The target is a carrier domain-containing protein from Thermodesulfobacteriota.

Target sequence: MQVTVEDLKKCFKNTIADDVLAQLDPAKPLAAQGMDSLALTAMAVVLQNTYKVTIGVEESISLKTLNDVVAFLNKA

Starting binder: SLLMFMLMKVNREEAREGFFQYLDFEGLIKRGRKAFPGKSNDEIIDEAVDDFESVSKLAAKANGLPIDYEDIKLKAEVLEELLQERMN

The predicted pose of the binder on its target:
Amino acid sequence: MQVTVEDLKKCFKNTIADDVLAQLDPAKPLAAQGMDSLALTAMAVVLQNTYKVTIGVEESISLKTLNDVVAFLNKA
Amino acid sequence: SLLMFMLMKVNREEAREGFFQYLDFEGLIKRGRKAFPGKSNDEIIDEAVDDFESVSKLAAKANGLPIDYEDIKLKAEVLEELLQERMN
Repeated sequence: MQVTVEDLKKCFKNTIADDVLAQLDPAKPLAAQGMDSLALTAMAVVLQNTYKVTIGVEESISLKTLNDVVAFLNKA
Repeated sequence: SLLMFMLMKVNREEAREGFFQYLDFEGLIKRGRKAFPGKSNDEIIDEAVDDFESVSKLAAKANGLPIDYEDIKLKAEVLEELLQERMN
């Protein structure tokens, strides 16, 4: 699958505020950029529904940045 | 995890414990204030509770489960109470 950071930001459009999404650095940890536990959970659920993947405990620990998520989706 | 908590059926005491264990209250409030700088604390609370309900429904769908509206409403009420205690 060939997913980009822009594709991810589009799929989060109704989950995360537009201004917050636009300011996210894809190389920095999401948790350090104001993504609290509810926001991170919402993003994981949206990814599971959109890309038909499973994001369990191990993935939530290793997938810290948008770049990590892109790499994960493109290897799947 | 917060996802697991969302999908578990709980009573009020268990809901309070789950939020204390899995929800980042300070982070949630801070994100709400940044996203809605002109809104009152009560409006920020309402948005956060609405977000929790929406994510809970989506989580049930993502896991092939029926939406347990009764459980979600109980958790939403508890969350609102906890946020009001912190912000008001």

All structures and outcomes here are computer predictions, and none has been confirmed by experiment.

## Trial 1: Leu2Phe + Leu28Gln

In the binder's first helix, Leu2 rested against the target's Ser37 and Leu38, while Leu28 in its third helix lay against the target's Asp36 and Leu38. Leu2Phe + Leu28Gln ranked far worse than the starting design, which remained the incumbent. No reliable binding arrangement emerged. A bulky ring and a polar amide may both be poor substitutes for leucine around the target's Leu38, though either could have been responsible.

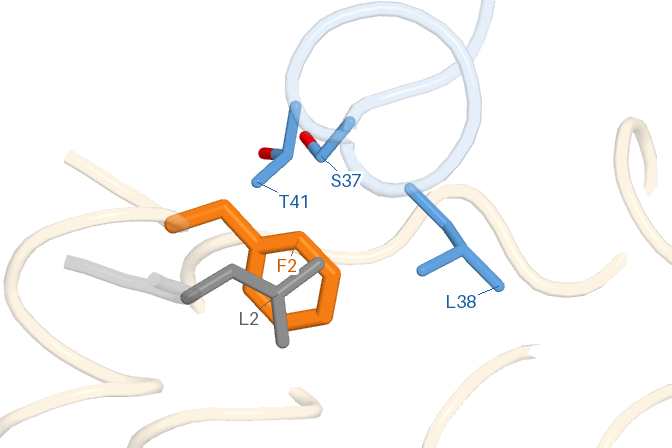
Leu2Phe beside the target's Ser37, Leu38 and Thr41, with the old side chain in gray, the new one in orange and target residues in blue. These views use one predicted model apiece and draw its polar contacts as dashes; a bond that most other predictions lack is treated as absent in the text.

## Trial 2: Ala62Leu

Ala62, on the binder's fourth helix, only grazed the target's Val45, Gln48 and Asn49. With Ala62Leu, computed binding went down sharply, and the binder could no longer be placed with confidence. Light contact need not mean spare room: the alanine probably sat too close to the target helix to allow a large, branched replacement.

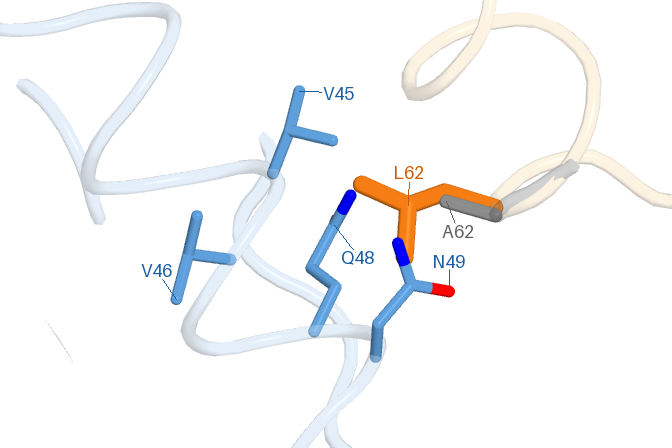
Ala62Leu laid onto the earlier design's pose, near the target's Val45, Gln48 and Asn49.

## Trial 3: Arg31Val

Arg31Val changed a third-helix residue that formed a salt bridge with the target's Asp36 and leaned on its Ala39. The swap was predicted to destabilize the complex severely, leaving its geometry uncertain. Valine is short and uncharged, so the likely cost was losing both the reach and the charge that engaged the aspartate.

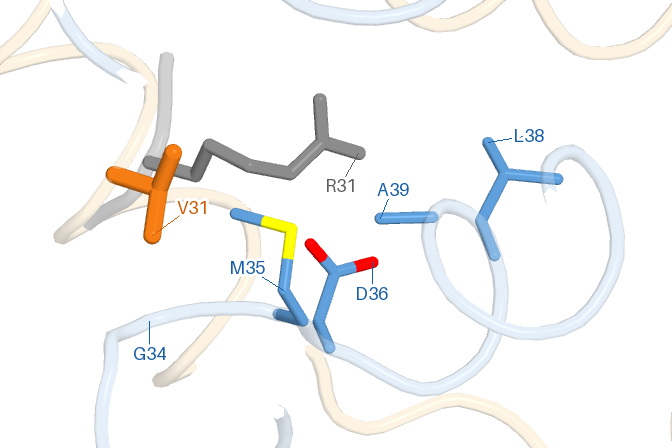
Arg31Val overlaid on the earlier pose, with the target's Asp36, Leu38 and Ala39.

## Trial 4: Asp24Leu + Asp51Ala

The binder's loop residue Asp24 sat against the target's Asp36 and shared a backbone hydrogen bond with its Ser37. Asp51, in the fourth helix, just brushed the target's Leu38. Asp24Leu + Asp51Ala ranked far below the incumbent and gave no dependable pose. Aspartates often hold turns in shape, so leucine may have disturbed the loop, but the swaps cannot be judged separately.

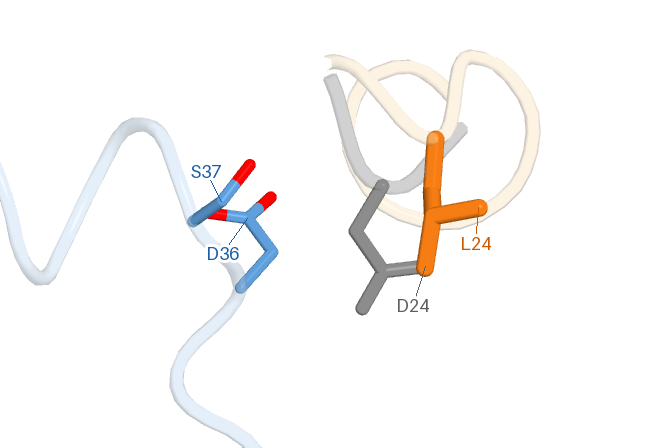
Asp24Leu next to the target's Asp36 and Ser37.

## Trial 5: Met6Gln + Leu28Thr

Met6Gln + Leu28Thr altered the first-helix methionine that covered the target's Thr41 and the leucine beside its Asp36 and Leu38. The pair was expected to hurt badly, and the binder found no convincing position. Both swaps replaced greasy side chains with more polar ones, which plausibly made this surface less favorable to bury.

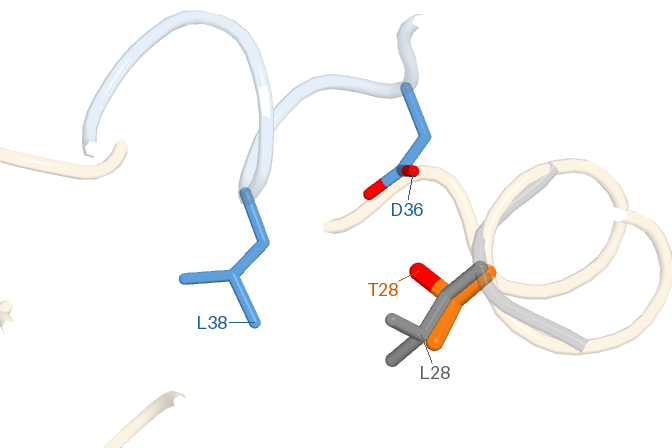
Leu28Thr placed on the earlier pose, beside the target's Asp36 and Leu38.

## Trial 6: Leu2Val + Leu3Gln

The binder's Leu2 contacted the target's Ser37 and Leu38, whereas neighboring Leu3 only skimmed its Thr41 and Val45. Leu2Val + Leu3Gln ranked worse.

Val2 now met the target's Thr41 instead, and Gln3 lay against its Val45 and hydrogen-bonded to its Gln48. The binder's Asp24 also stopped packing against the target's Asp36. The new hydrogen bond apparently did not make up for the contacts lost around target residues 36 to 38.

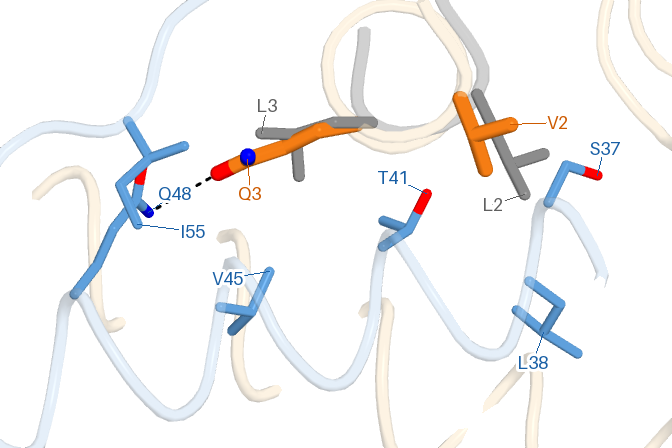
Leu2Val + Leu3Gln with the target's Ser37, Leu38, Thr41, Val45 and Gln48.

## Trial 7: Lys61Glu + Met87Leu

Lys61, in the binder's fourth helix, made glancing contact with the target's Asn49, and Met87 in the fifth had no consistent partner on the target. Lys61Glu + Met87Leu left computed binding essentially unchanged and was not carried forward. Neither new residue held a contact, suggesting that these positions were too peripheral for even a charge reversal to matter much.

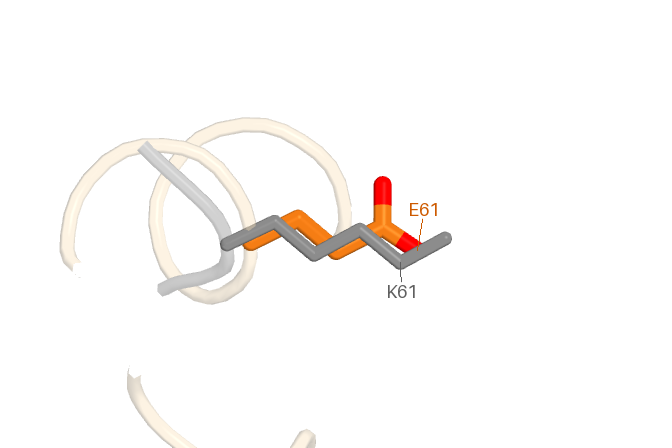
Lys61Glu, with no target residue near enough to be drawn.

## Trial 8: Leu3Phe + Leu28Met

Leu3Phe + Leu28Met replaced one binder leucine that lightly touched the target's Thr41 and Val45 and another that nestled against its Asp36 and Leu38. Computed binding fell steeply, with no trustworthy pose remaining. Both replacements were hydrophobic, so shape is the likelier problem: the ring may have crowded position 3, or methionine may have fitted poorly at 28.

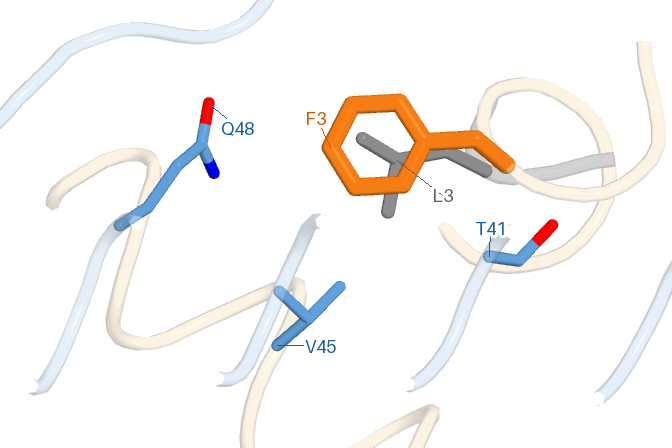
Leu3Phe facing the target's Thr41, Val45 and Gln48.

## Trial 9: Gly27Ala + Ala48Gly

Gly27 in the binder's third helix lay at the fringe of the target's Asp36, and Ala48 in the fourth at the fringe of its Leu38. Gly27Ala + Ala48Gly was predicted to destabilize the complex.

The binder's Ala27 and Arg31 now pressed against the target's Asp36, while Gly48 still grazed its Leu38. However, the binder's Asp24 lost its packing with target Asp36, and Leu28 lost its packing with target Leu38. The added methyl may have nudged the partners out of register, or the new glycine may have loosened its helix.

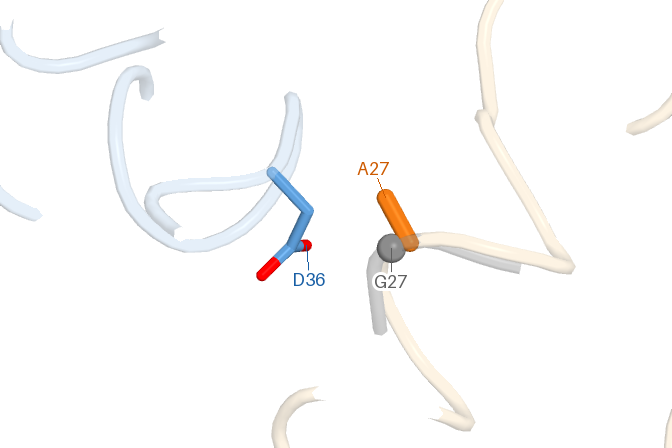
Gly27Ala beside the target's Asp36.

## Trial 10: Leu2Tyr + Ala35Leu

Leu2Tyr + Ala35Leu enlarged the binder residue against the target's Ser37 and Leu38, along with a third-helix alanine that scarcely reached its Ala17. The variant ranked much worse and could not be docked reliably. It was the second setback involving an aromatic ring at position 2, hinting at limited space, although both came with another swap.

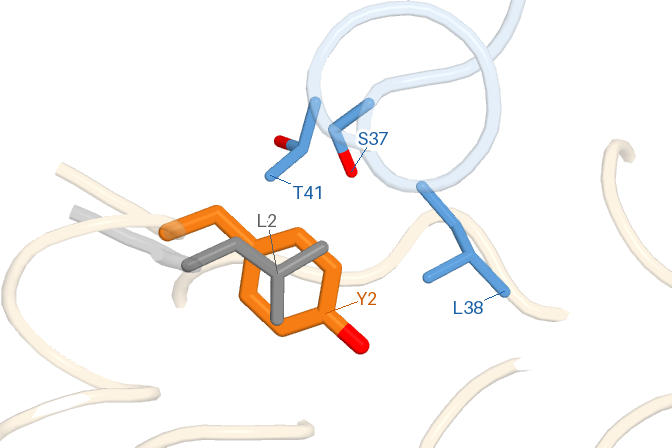
Leu2Tyr near the target's Ser37, Leu38 and Thr41.

## Trial 11: Ala62Ser

Ala62Ser revisited the binder alanine that skirted the target's Val45, Gln48 and Asn49. It ranked about level with the incumbent, which stayed in place. Ser62 gained a hydrogen bond to the target's Gln48, perhaps worth little more than the bonds to water it replaced. Together with the leucine result, this suggested that size mattered more than polarity here.

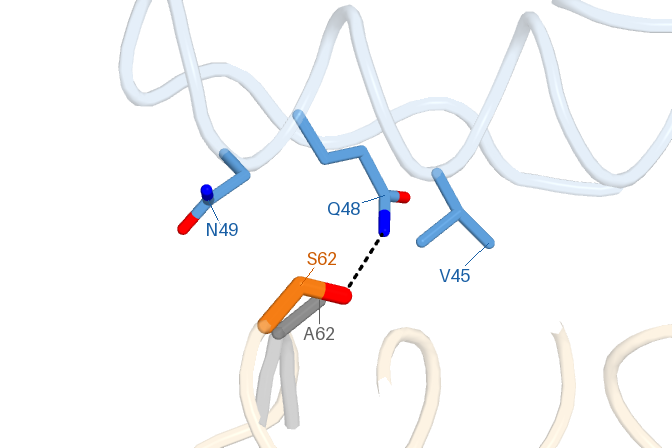
Ala62Ser with the target's Val45, Gln48 and Asn49.

## Trial 12: Arg31Lys

Arg31Lys kept the positive charge on the binder residue that paired with the target's Asp36 and touched its Ala39. The swap was expected to hurt greatly, and no well-defined complex emerged. Charge alone was evidently insufficient. Arginine's longer reach and flat guanidinium group, which can donate several hydrogen bonds, probably provided a fit that neither lysine nor valine could match.

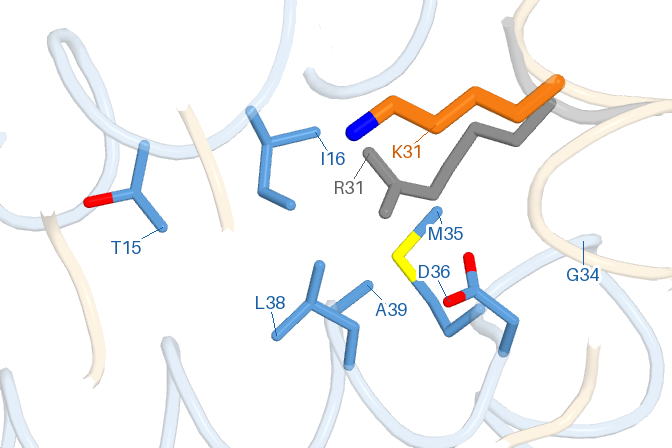
Arg31Lys superimposed on the earlier pose, near the target's Met35, Asp36 and Ala39.

## Trial 13: Lys34Arg

Lys34, about one turn beyond Arg31 on the binder's third helix, had no lasting contact with the target. With Lys34Arg, computed binding went up, and the variant became the incumbent.

Arg34 lay against the target's Val20 and Gln23 and hydrogen-bonded to both Gln23 and the backbone of target Gln33. Elsewhere, the binder's Ala59 settled against the target's Val45. The guanidinium group seems to have extended the interface to a patch that lysine could not hold.

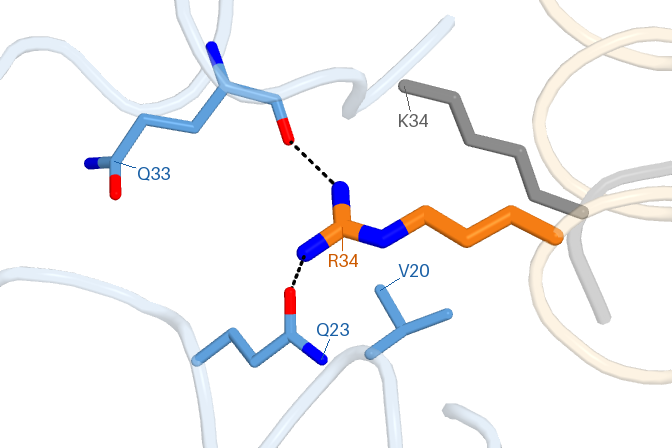
Lys34Arg with the target's Val20, Gln23 and Gln33.

## Trial 14: Leu28Tyr

The binder's Leu28, still tucked against the target's Asp36 and Leu38, was changed alone in Leu28Tyr. This was predicted to destabilize the complex strongly, and the binding mode became uncertain. Tyrosine was probably too bulky. Glutamine, threonine and methionine had also fared poorly here, albeit in pairs, consistent with a site that needs both leucine's shape and its nonpolar surface.

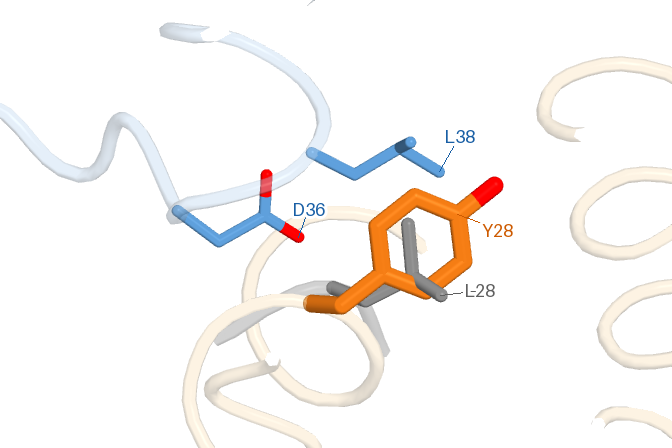
Leu28Tyr against the target's Asp36 and Leu38.

## Trial 15: Leu2Met + Arg31Tyr

In the incumbent, Leu2 met the target's Ser37 and Leu38, while Arg31 bridged to its Asp36 and touched its Val20 and Ala39. Leu2Met + Arg31Tyr ranked far worse.

Met2 shifted to the target's Thr41. Tyr31 contacted the target's Val20 and Met35 and hydrogen-bonded to the backbone of its Ala17, but the salt bridge was gone, as was the packing between binder Asp24 and target Asp36. Losing the arginine could explain the drop, given the earlier single swaps, though methionine may have contributed.

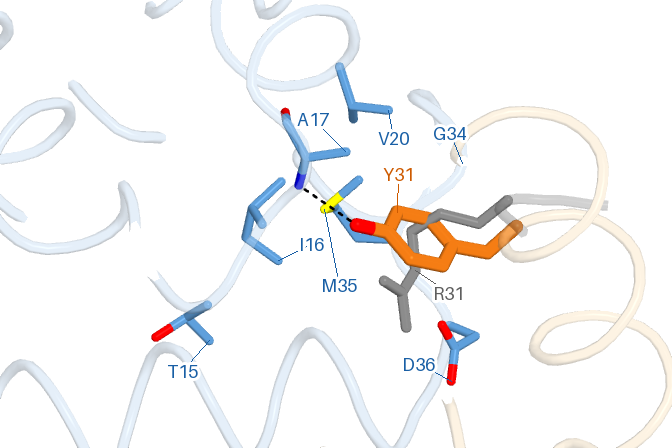
Arg31Tyr among the target's Ala17, Val20, Met35 and Asp36.

## Trial 16: Ala35Asp + Asp51Glu

The binder's Ala35 grazed the target's Ala17 and Val20, and Asp51 only just reached its Leu38. Ala35Asp + Asp51Glu was expected to help, and both swaps joined Lys34Arg in the new incumbent.

Asp35 stayed marginal, but Glu51 now packed against the target's Leu38. Meanwhile, the binder's Arg34 lost its hydrogen bond to the target's Gln23. Glutamate's extra methylene may have covered the leucine better, and it generally suits helices more than aspartate does, but neither swap was tested alone.

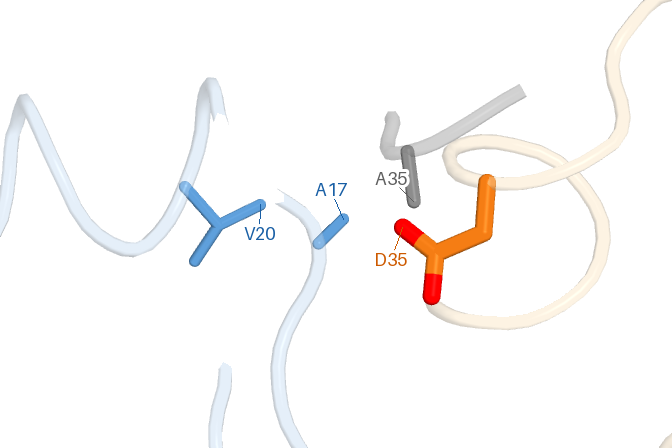
Ala35Asp near the target's Ala17 and Val20.

## Trial 17: Leu3Met + Gly32Lys

Leu3 had only slight contact with the target's Thr41, Val45 and Ile55, and Gly32, in the binder's third helix, had no steady contact at all. Leu3Met + Gly32Lys was predicted to stabilize the complex and became the incumbent.

Met3 lay along the target's Val45 and Gln48, while Lys32 remained unengaged. The binder's Arg34 gained a salt bridge with the target's Asp19, although Leu28 drew away from target Asp36 and Ala59 from target Val45. Flexible, nonpolar methionine may suit this surface, or replacing glycine may have steadied the helix carrying both arginines.

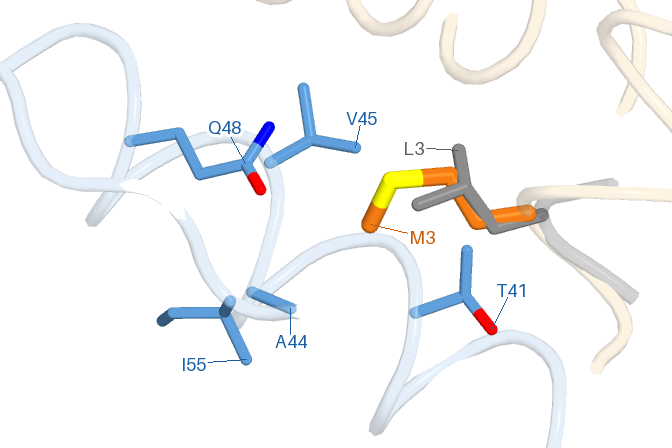
Leu3Met with the target's Thr41, Val45, Gln48 and Ile55.

## Trial 18: Arg31Lys + Leu58Tyr

Arg31 still paired with the target's Asp36 and rested on its Ala39, and the binder's fourth-helix Leu58 shared a backbone hydrogen bond with the target's Asn49. Under Arg31Lys + Leu58Tyr, computed binding dropped heavily and no credible pose remained. Lysine alone had caused a similar fall earlier, so the result said little about tyrosine at 58.

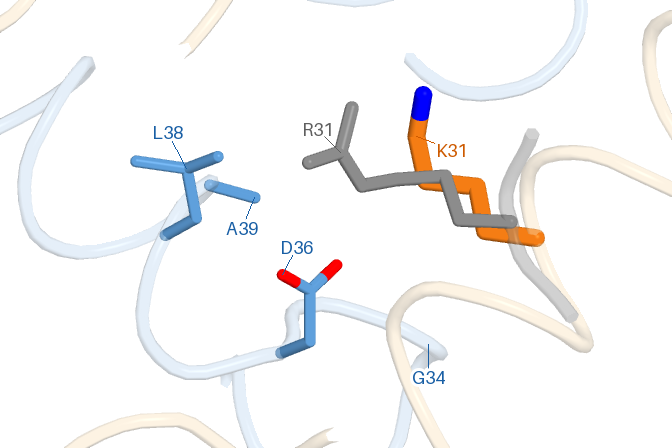
Arg31Lys laid onto the earlier design's pose, beside the target's Asp36, Leu38 and Ala39.

## The final design

The best design came from trial 17 and carried Leu3Met + Gly32Lys + Lys34Arg + Ala35Asp + Asp51Glu. It ranked far better than the start, and its interface was predicted with confidence.

Final binder: SLMMFMLMKVNREEAREGFFQYLDFEGLIKRKRRDFPGKSNDEIIDEAVDEFESVSKLAAKANGLPIDYEDIKLKAEVLEELLQERMN

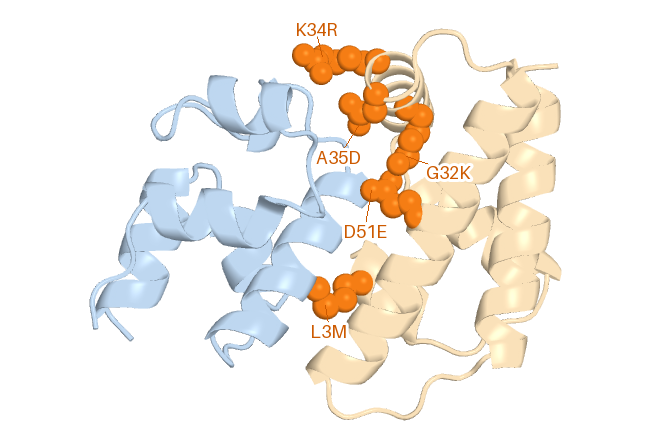
The whole final complex, with the target in pale blue, the binder in pale orange and side chains that differ from the start as orange spheres.

## What this target wants

The predictions favor a close-fitting, largely nonpolar cradle around the target's Leu38, formed by the binder's Leu2, Leu28, Phe52 and Val55, with Glu51 alongside. Binder Met6 and Met3 extend that cover over the target's Thr41, Val45 and Gln48. Backbone hydrogen bonds link binder Tyr22 and Asp24 to target Ser37, and binder Leu58 to target Asn49. Tyr22, Phe52 and Val55 were never varied, so their preferences are unknown.

Two binder arginines are favored over lysine: Arg31, facing the target's Asp36, and Arg34, reaching the patch around its Asp19, Val20 and Gln23. Both preferences rest on single swaps, whereas Met3, Lys32, Asp35 and Glu51 earned their places only in pairs.

The predictions argue against replacing the binder's Arg31, putting tyrosine at 28, or growing position 62 to leucine when alanine or serine fits. Paired swaps also suggest leaving Leu2, Met6, Asp24 and Leu28 alone. New contacts elsewhere were not expected to help when they came at the expense of the grip on the target's Asp36, Ser37 and Leu38.